Interviewer: How does a binder grip a surface where exposed aromatic and aliphatic side chains sit among charges? It has to cover the greasy patches without leaving polar groups buried and unpaired. That is the problem posed by the [ribosomal protein bS18]-alanine N-acetyltransferase from Rubrobacter.

The target sequence is: MGEGGAPVLRPMQRSDLDAVMEIERVSFETPWSRWSYAAELKSPFSTYLVLELEGRLAGYIGAKRIADELHIMTVAVRPDCRRQGWARRLLRAVLEANPGVVRVHLEVRRGNYPARRLYESLGFEPVGVRPRYYEGREDAILMSLNL

The starting binder, a 126-residue nanobody, is: DVQLVESGGGLVQAGGSLRLSCAASGFTFSFDFMYWGRQAPGKGREWVSGISGYSGRTAYASSVKGRFTISRDNAKNTLYLQMNNLKPEDTALYYCVKDGFGGGDGDVAGRAKMYWGQGTQVTVSS

The two are predicted to dock like this:
């Protein structure tokens, strides 16, 4: 990366939503709406962070917290920024923003082996399966991390 | 298919109580975070309360804490919201919400699949 590649991790704001939606639409077959993200930003249960590289939004993560449990709601990295460890940094950042959490939950497509390996490298373990969860045809692997 | 069907709304005088129910089907209820959300007339949706699946931990928006109680019955796949000491500002369409979770491409991890019910109307008269 060039000199302007130093990462900035900060809370997501309404002004980020156009750039968030650009990444969302190319990252997920069934993207959330802009209104869904706007609702999350108002939630007292949520932590939404953005990653900026050279002043441009490169990725984001969102989680909901209930007491000492955290559920990762979304994580995405702009396609041209992928495979550079940014998803891992986003995951670490949301955990740092939520001290005192003892259990983290997420789901991942059964066939998304890069994401599954990333989660396993962070200590997530499979704890269940949701049959045909994605688009009615692909299983989700439920994963949990105990801290 | 995930289905969430809310019931129990109605008209009630200020200071009164209502209990909302949400019948859930099409998924295993035991592990999911469940929420109540609401939308007042002319306003956006807001989160009211949440409950974790595994340990049953709860959280509330400050506007309802102490007055509302979220609970679940895993044997009946049913989410509840007990609303006490209702105020006119609680008037809204109340939604049962399931979050769940998806994966993305590359080293992108995932995105939740949010399911919202059709809602049940709560109207609090002064």
């Amino acid at each position: 990366m060039g000199e302007g590649g130093a990462p900035v991790l900060r809370p997501m704001q309404r002004s980020d939503l156009d750039a968030v939606m650009e990444i969302e639409r190319v990252s997920f077959e069934t993207p959330w709406s802009r209104w869904s993200y706007a609702a999350e930003l108002k939630s007292p249960f949520s932590t939404y962070l953005v990653l900026e590289l050279e002043g441009r939004l490169a990725g984001y993560i969102g989680a909901k917290r209930i007491a000492d449990e955290l559920h990762i709601m979304t994580v995405a990295v702009r396609p041209d920024c992928r495979r550079q460890g940014w998803a891992r940094r986003l995951l670490r950042a949301v955990l740092e923003a939520n001290p005192g959490v003892v259990r983290v939950h997420l789901e991942v497509r059964r066939g998304n082996y890069p994401a599954r390996r990333l989660y396993e490298s962070l200590g997530f373990e499979p704890v269940g399966v949701r049959p045909r969860y994605y688009e009615g045809r692909e299983d989700a692997i439920l994963m949990s991390l105990n801290l | 298919d995930v289905q969430l069907v809310e019931s129990g709304g109605g008209l009630v005088q200020a200071g009164g109580s209502l209990r909302l129910s949400c019948a859930a089907s099409g998924f295993t209820f035991s592990f999911d975070f469940m929420y109540w959300g609401r939308q007042a007339p002319g306003k956006g949706r807001e989160w009211v309360s949440g409950i974790s699946g595994y340990s049953g931990r709860t959280a509330y928006a400050s506007s309802v804490k102490g007055r509302f109680t979220i609970s679940r019955d895993n044997a009946k796949n049913t989410l509840y919201l007990q609303m006490n000491n209702l105020k006119p500002e609680d008037t809204a369409l109340y939604y049962c919400v399931k979050d769940g979770f998806g994966g993305g491409d590359g080293d992108v991890a995932g995105r939740a699949k949010m399911y919202w019910g059709q809602g049940t109307q709560v109207t609090v008269s002064s």

Designer: All structures and binding outcomes here are computed, not measured. Numbering is sequential along each chain, and the changes fall in the nanobody's binding loops, CDR1, CDR2 and CDR3.

Interviewer: True or false: compared with the start, Gly102Arg and Gly106Met change binding very little.

Designer: True, as predicted, so neither is kept. Both CDR3 glycines only graze the target. Arg102 adds a salt bridge to target Glu24, hydrogen bonds to Tyr37 and Thr74, and packing against Phe28 and Trp32, while Met106 rests on target Ala87, Pro114 and Ala115. Ordering and desolvating long side chains may cancel the gain.

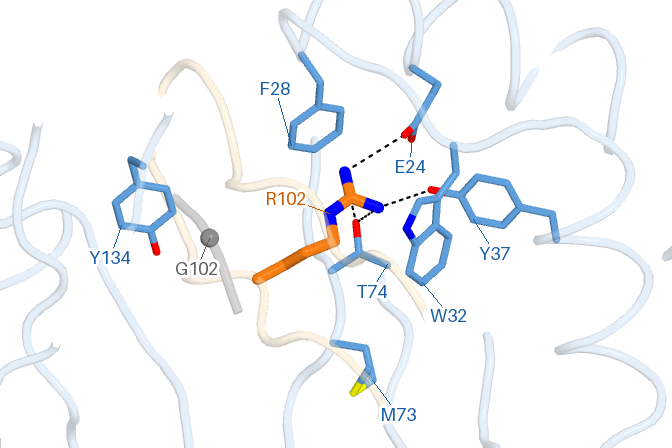
Gly102Arg, with the old residue gray, the new one orange, and target residues including Glu24, Trp32 and Tyr37 blue. Only one of the repeated predictions is pictured each time, with dashes for its possible hydrogen bonds; the discussion ignores those that don't recur across predictions.

Interviewer: Would Ser52Thr, Ala59Met and Gly100Ile be expected to raise or lower binding?

Designer: Neither; predicted binding holds level, and the start stays. In CDR2, Thr52 trades a hydrogen bond to target Glu69 for packing on Ile66 and Glu69, and Met59 extends a contact with target Phe45 to Ile66. In CDR3, Ile100 leans on target Glu107 and Tyr133, which glycine hardly reaches.

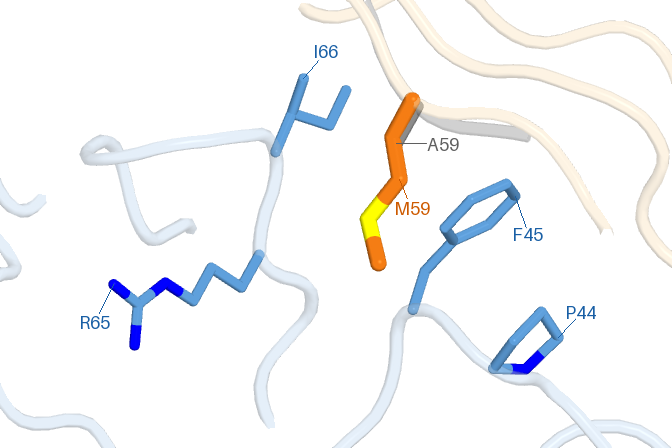
Ala59Met beside target Phe45 and Ile66.

Interviewer: Quick question: do Gly50Ile, Gly110Met and Arg111His improve binding?

Designer: No, predicted binding is far worse, with no reliable placement of the binder. In the start, Gly50 lies near target Phe45 and Ile66, Gly110 pairs with the backbone of target Val75, and Arg111 forms a salt bridge with target Glu24. Crowding at either glycine or losing the charge could be responsible.

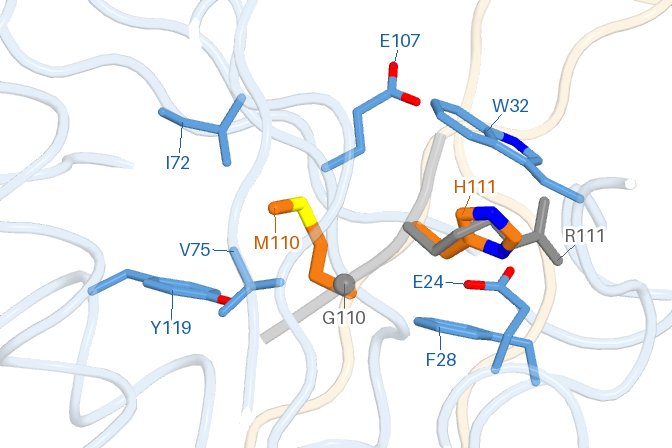
Arg111His and Gly110Met with target Glu24, Trp32 and Val75.

Interviewer: True or false: Tyr35Asn with Ser52Arg makes little difference.

Designer: False; modelled binding deteriorates sharply, and the binder's position becomes uncertain. Tyr35, in CDR1, normally covers target Phe45, Lys64 and Ile66, which a small polar asparagine probably cannot do. Arginine may also be too long for the spot where Ser52 hydrogen-bonds to target Glu69.

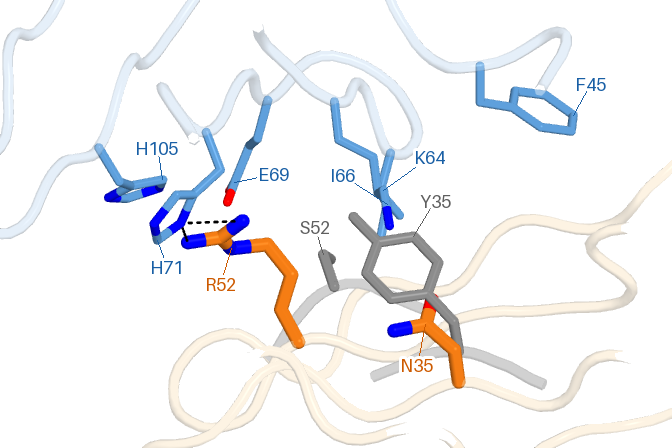
Ser52Arg and Tyr35Asn with target Phe45, Ile66 and Glu69.

Interviewer: Should Asp32Trp, Gly50Val and Phe101Asp raise or lower binding?

Designer: Lower it greatly, the prediction says, without offering a trustworthy structure. The changes remove Asp32's salt bridge to target Arg130 and the Phe101 ring that lies against target His71, Leu106 and Glu107. An aspartate beside that glutamate could be repelled, though this round cannot separate the causes.

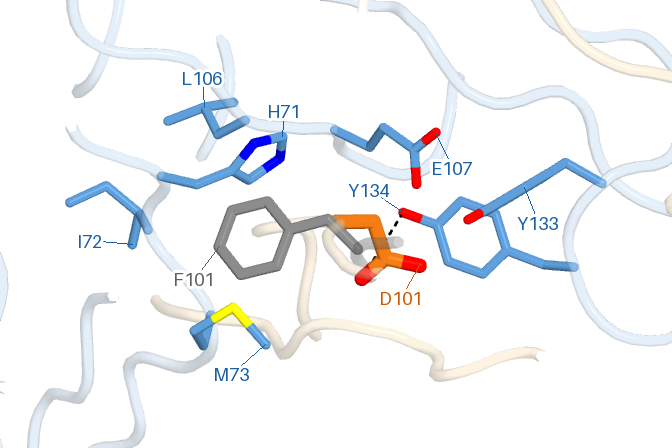
Phe101Asp with target His71, Leu106 and Glu107.

Interviewer: Does the nanobody bind better with Asp99Asn and Arg111Glu?

Designer: No, predicted binding stays about the same. Asn99 loses aspartate's hydrogen bond to target His71 but still touches Met73. Glu111 turns the salt bridge with target Glu24 into a meeting of like charges, yet keeps the packing on Phe28 and Trp32 and adds a hydrogen bond to Trp32, which may compensate.

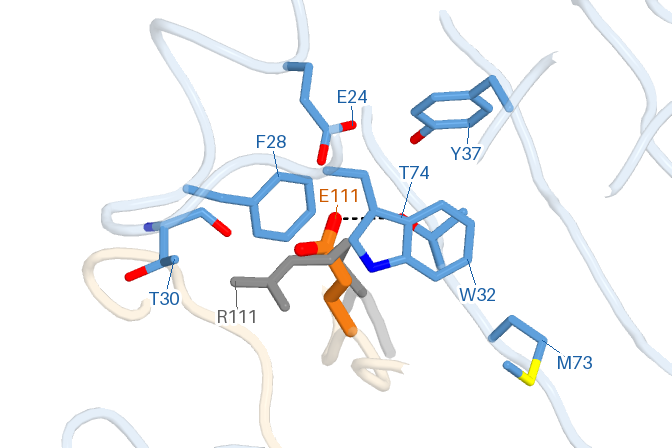
Arg111Glu with target Glu24, Phe28 and Trp32.

Interviewer: True or false: Asp32Trp and Arg57Phe leave binding much as it is.

Designer: False; it is predicted to weaken, and no dependable arrangement emerges. Asp32 pairs with target Arg130 in the start, and Arg57 with target Asp68. Aromatic rings cannot replace those salt bridges, which plausibly explains the decline.

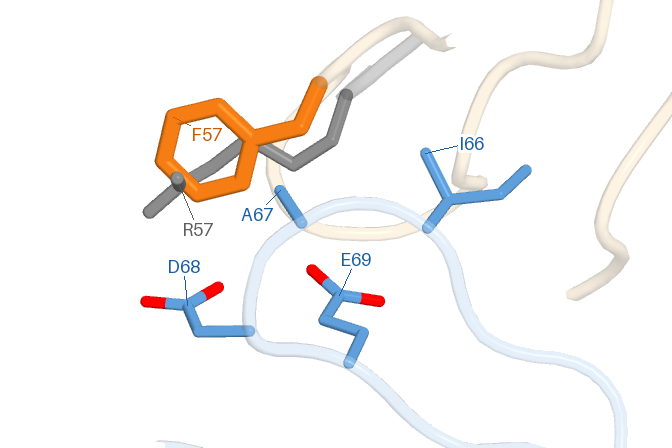
Arg57Phe with target Ala67 and Asp68.

Interviewer: Would Ser52Asp, Tyr54Gln and Lys113Ser raise or lower binding?

Designer: Lower it, by the prediction, so the start remains the best design so far. The new contacts are too uncertain to read. Binder Tyr54 and Lys113 have little contact to lose, whereas Asp52 puts an acid where serine bonds to target Glu69. Repulsion is a reasonable guess.

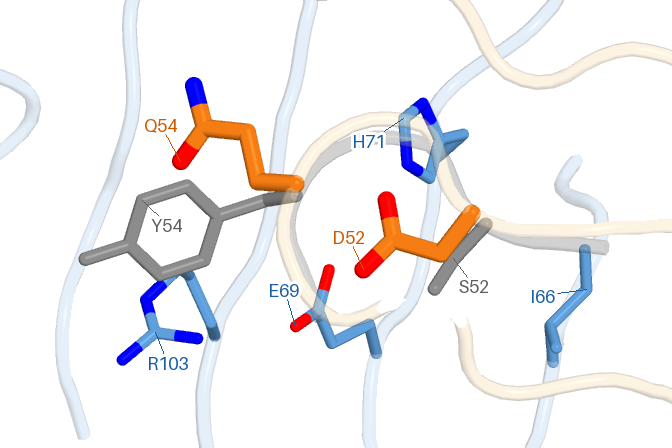
Ser52Asp and Tyr54Gln with target Ile66 and Glu69.

Interviewer: Do Phe33Trp and Met114Tyr make it bind better?

Designer: Yes, predicted binding goes up, and both carry forward. In CDR1, Trp33 keeps phenylalanine's contacts with target Ile66, Glu69, Leu70, His71 and His105, and also reaches Arg65. In CDR3, Tyr114 retains methionine's packing on target Trp32 and adds hydrogen bonds to Glu40 and Lys64. Each extends an existing contact, and either could supply the gain.

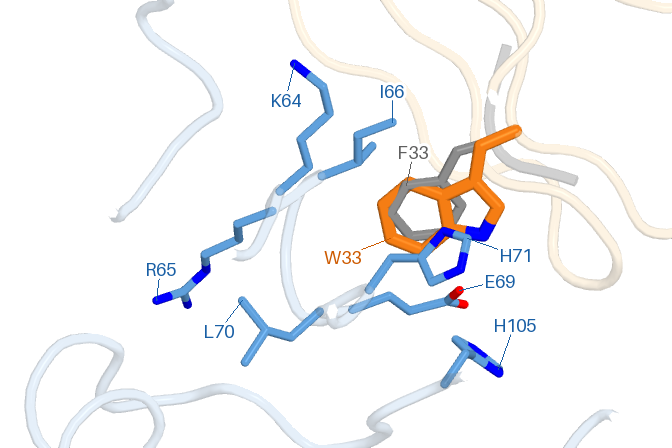
Phe33Trp with target Arg65, Ile66, His71 and His105.

Interviewer: True or false: against that design, Phe31Asn, Asp32Glu and Ser52Thr change little.

Designer: False; computed binding improves, and all three are kept. Asn31 gives up phenylalanine's contact with target Leu142 and just brushes Arg130. Glu32 preserves the salt bridge to that arginine. Thr52 settles against target Ile66, which serine only skims in this background. Its extra methyl may help, but it also appears in an earlier neutral round, and the contacts do not clearly explain the improvement.

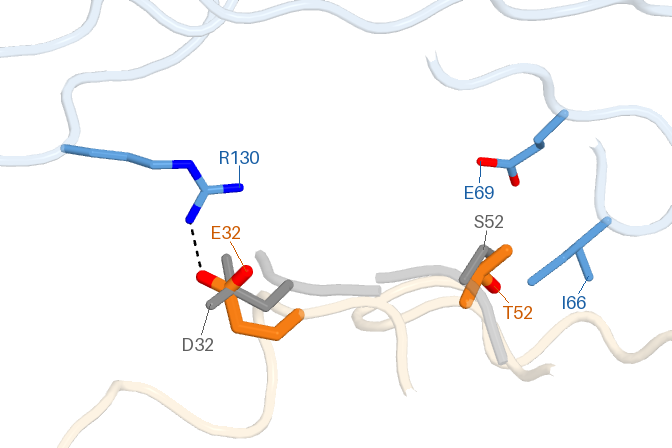
Ser52Thr and Asp32Glu with target Ile66, Glu69 and Arg130.

Interviewer: Relative to the best design so far, would Asp105Ser and Tyr114Met raise or lower binding?

Designer: Neither; it is expected to stay level, so they are dropped. Ser105 keeps the backbone pairing with target Ser27 and adds a side-chain hydrogen bond there. Met114 touches target Met73 but loses tyrosine's hold on Trp32, Glu40 and Lys64. Either the changes offset each other, or Tyr114 matters less than its contacts suggest.

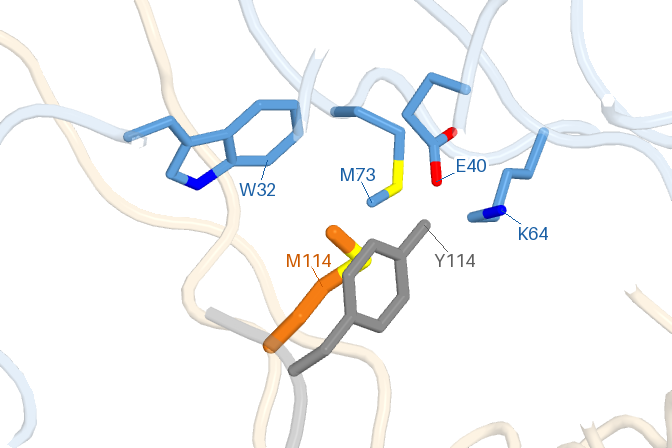
Tyr114Met with target Trp32, Glu40, Lys64 and Met73.

Interviewer: Quick question: do Phe101Tyr, Val108Phe and Arg111Glu help?

Designer: No, the nanobody is predicted to bind worse. Tyr101 loses contact with target His71, while Phe108 presses on target Val75, which valine scarcely meets. Glu111 gives up arginine's salt bridge to target Glu24, hydrogen bonds to Thr30 and nearly all its packing. The same glutamate stays packed in its earlier, neutral round, so lost packing may matter more than charge.

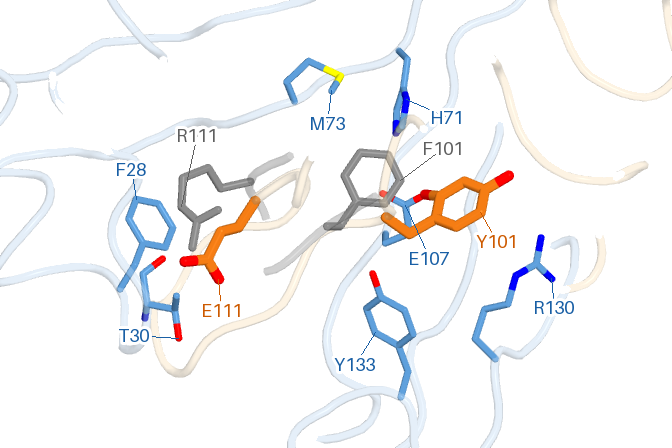
Phe101Tyr and Arg111Glu with target Phe28, Thr30, His71 and Tyr133.

Interviewer: True or false: Asp99Pro and Gly102Val hardly affect binding.

Designer: False; predicted binding improves, making this the best design so far. Pro99 has less contact with target Met73 than aspartate does, while Val102 gains packing on target Phe28. Nearby, binder Gly104 and Ala109 gain backbone hydrogen bonds to target Asn112 and Val75, respectively. Proline and valine both restrict backbone motion, so they may hold CDR3 in a shape that fits.

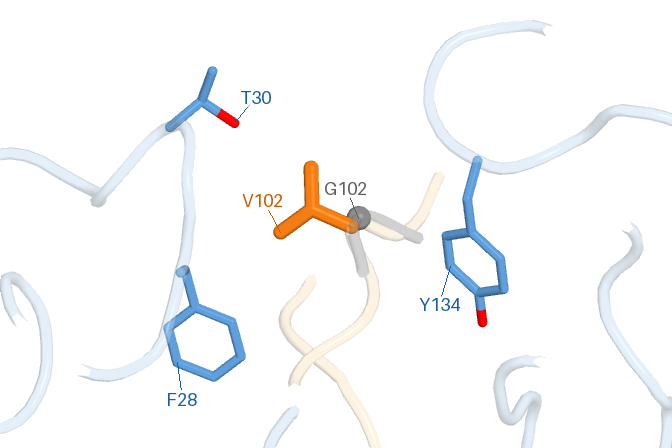
Gly102Val with target Phe28, Thr30 and Tyr134.

Interviewer: Would you expect Thr52Ile, Gly100Val and Tyr114Arg to raise or lower binding?

Designer: Lower it, and by a wide predicted margin. Ile52 keeps threonine's partners, and Val100 closes on target Tyr133. Arg114 forms a salt bridge with target Glu40 but leaves Lys64 and Met73, perhaps repelled by the lysine. Binder Tyr35 also loses target Phe45, and binder Ser55 its hydrogen bond to target Glu69, suggesting a wider disturbance.

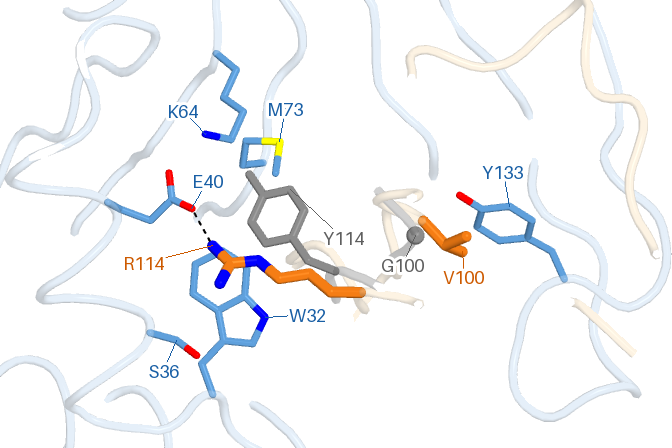
Tyr114Arg and Gly100Val with target Glu40, Lys64 and Tyr133.

Interviewer: Is binding better with Gly50Lys, Thr52Ile and Ala112Lys?

Designer: No, it is computed to be much worse, and the complex cannot be placed with confidence. Ala112 ordinarily nestles against target Trp32 and Met73, hydrogen-bonding to both through its backbone. There may be no room for lysine there, or at binder position 50 beside target Phe45 and Ile66.

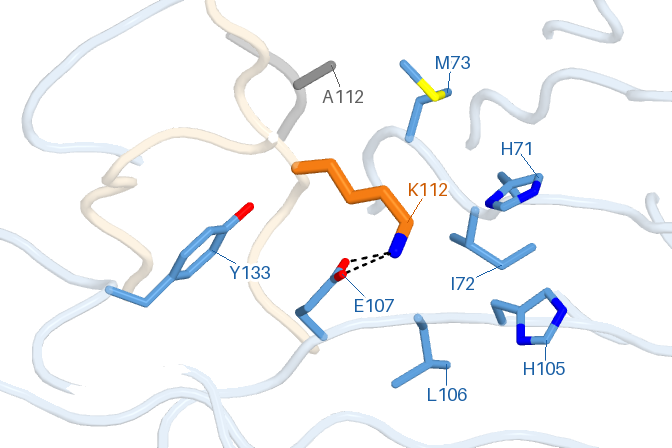
Ala112Lys with target His71, Met73 and Glu107.

Interviewer: True or false: Gly103Asp and Arg111Tyr change binding very little.

Designer: True in the prediction, so neither is adopted. Asp103 exchanges glycine's backbone bond to target Arg109 for packing on Arg109 and Tyr134 and a hydrogen bond to Asn112. Tyr111 loses the salt bridge to target Glu24 but still covers Phe28, Pro31, Trp32 and Thr74 and bonds to the Thr30 backbone. Again the charge looks replaceable.

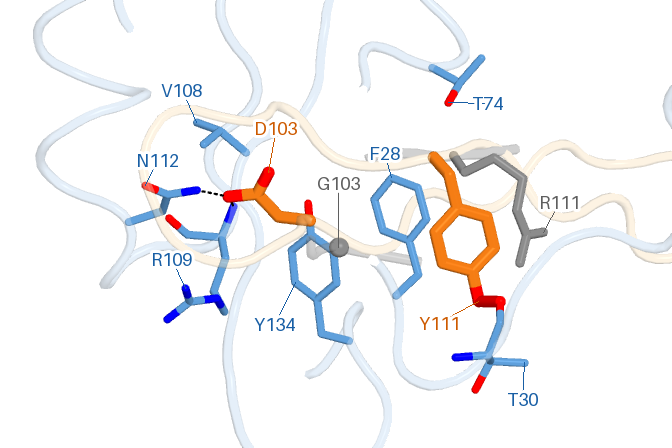
Arg111Tyr and Gly103Asp with target Phe28, Thr30, Arg109 and Asn112.

Interviewer: Would Arg111Phe with Tyr114Asn raise or lower binding?

Designer: Lower it, according to the prediction. Phe111 keeps much of arginine's packing but loses the polar links to target Glu24 and Thr30. The shorter Asn114 barely reaches target Trp32, Glu40 and Met73. Binder Phe101 and Val102 also lose target His71 and Phe28, respectively, so the loop may be less well seated.

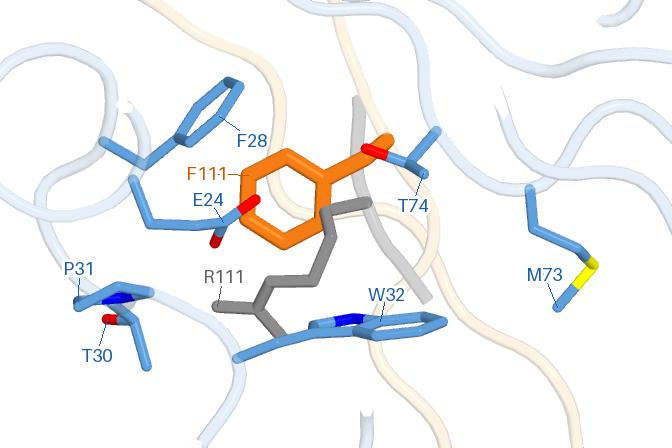
Arg111Phe with target Glu24, Phe28, Thr30 and Trp32.

Interviewer: Which design comes out best overall?

Designer: The one carrying Phe31Asn, Asp32Glu, Phe33Trp, Ser52Thr, Asp99Pro, Gly102Val and Met114Tyr. It is predicted to bind far better than the start, with a confidently modelled interface.

Its sequence is: DVQLVESGGGLVQAGGSLRLSCAASGFTFSNEWMYWGRQAPGKGREWVSGITGYSGRTAYASSVKGRFTISRDNAKNTLYLQMNNLKPEDTALYYCVKPGFVGGDGDVAGRAKYYWGQGTQVTVSS

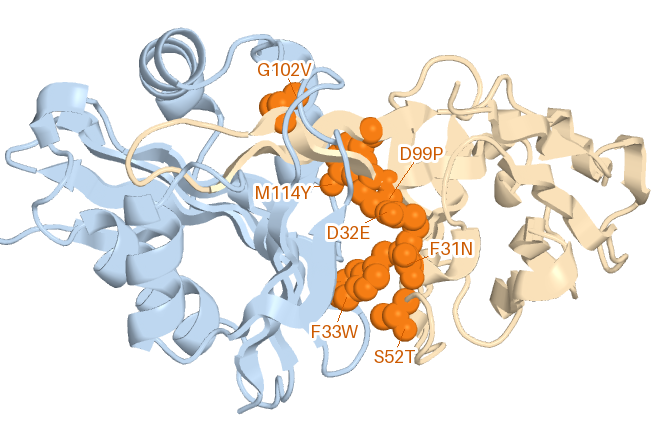
The whole final complex, with the target pale blue, the binder pale orange, and side chains that differ from the start as orange spheres.

Interviewer: What does this target want from a binder?

Designer: Since the changes come in groups, preferences at single positions are inferences. The predictions favor aromatics at binder positions 33, 35 and 47 over the target surface around Phe45, Ile66 and His71. Around them, they favor an acid at 32 for target Arg130, arginine at 57 for target Asp68, and a small hydroxyl-bearing residue at 52.

In CDR3, they favor Pro99 with Val102, phenylalanine at 101, and small residues at 109, 110 and 112, whose backbones pair with target Val75 and Met73. Binder position 111 seems to need both packing on target Phe28 and Trp32 and a polar link, though not necessarily a positive charge. Tyrosine suits 114, with methionine tolerated alongside Ser105.

The predictions disfavor combinations that enlarge binder Gly50, Gly110 or Ala112, put a charge at 52, remove the outer salt bridges, or swap the rings at 35, 101 or 114 for polar, nonaromatic side chains. Extra contacts alone do not ensure better predicted binding.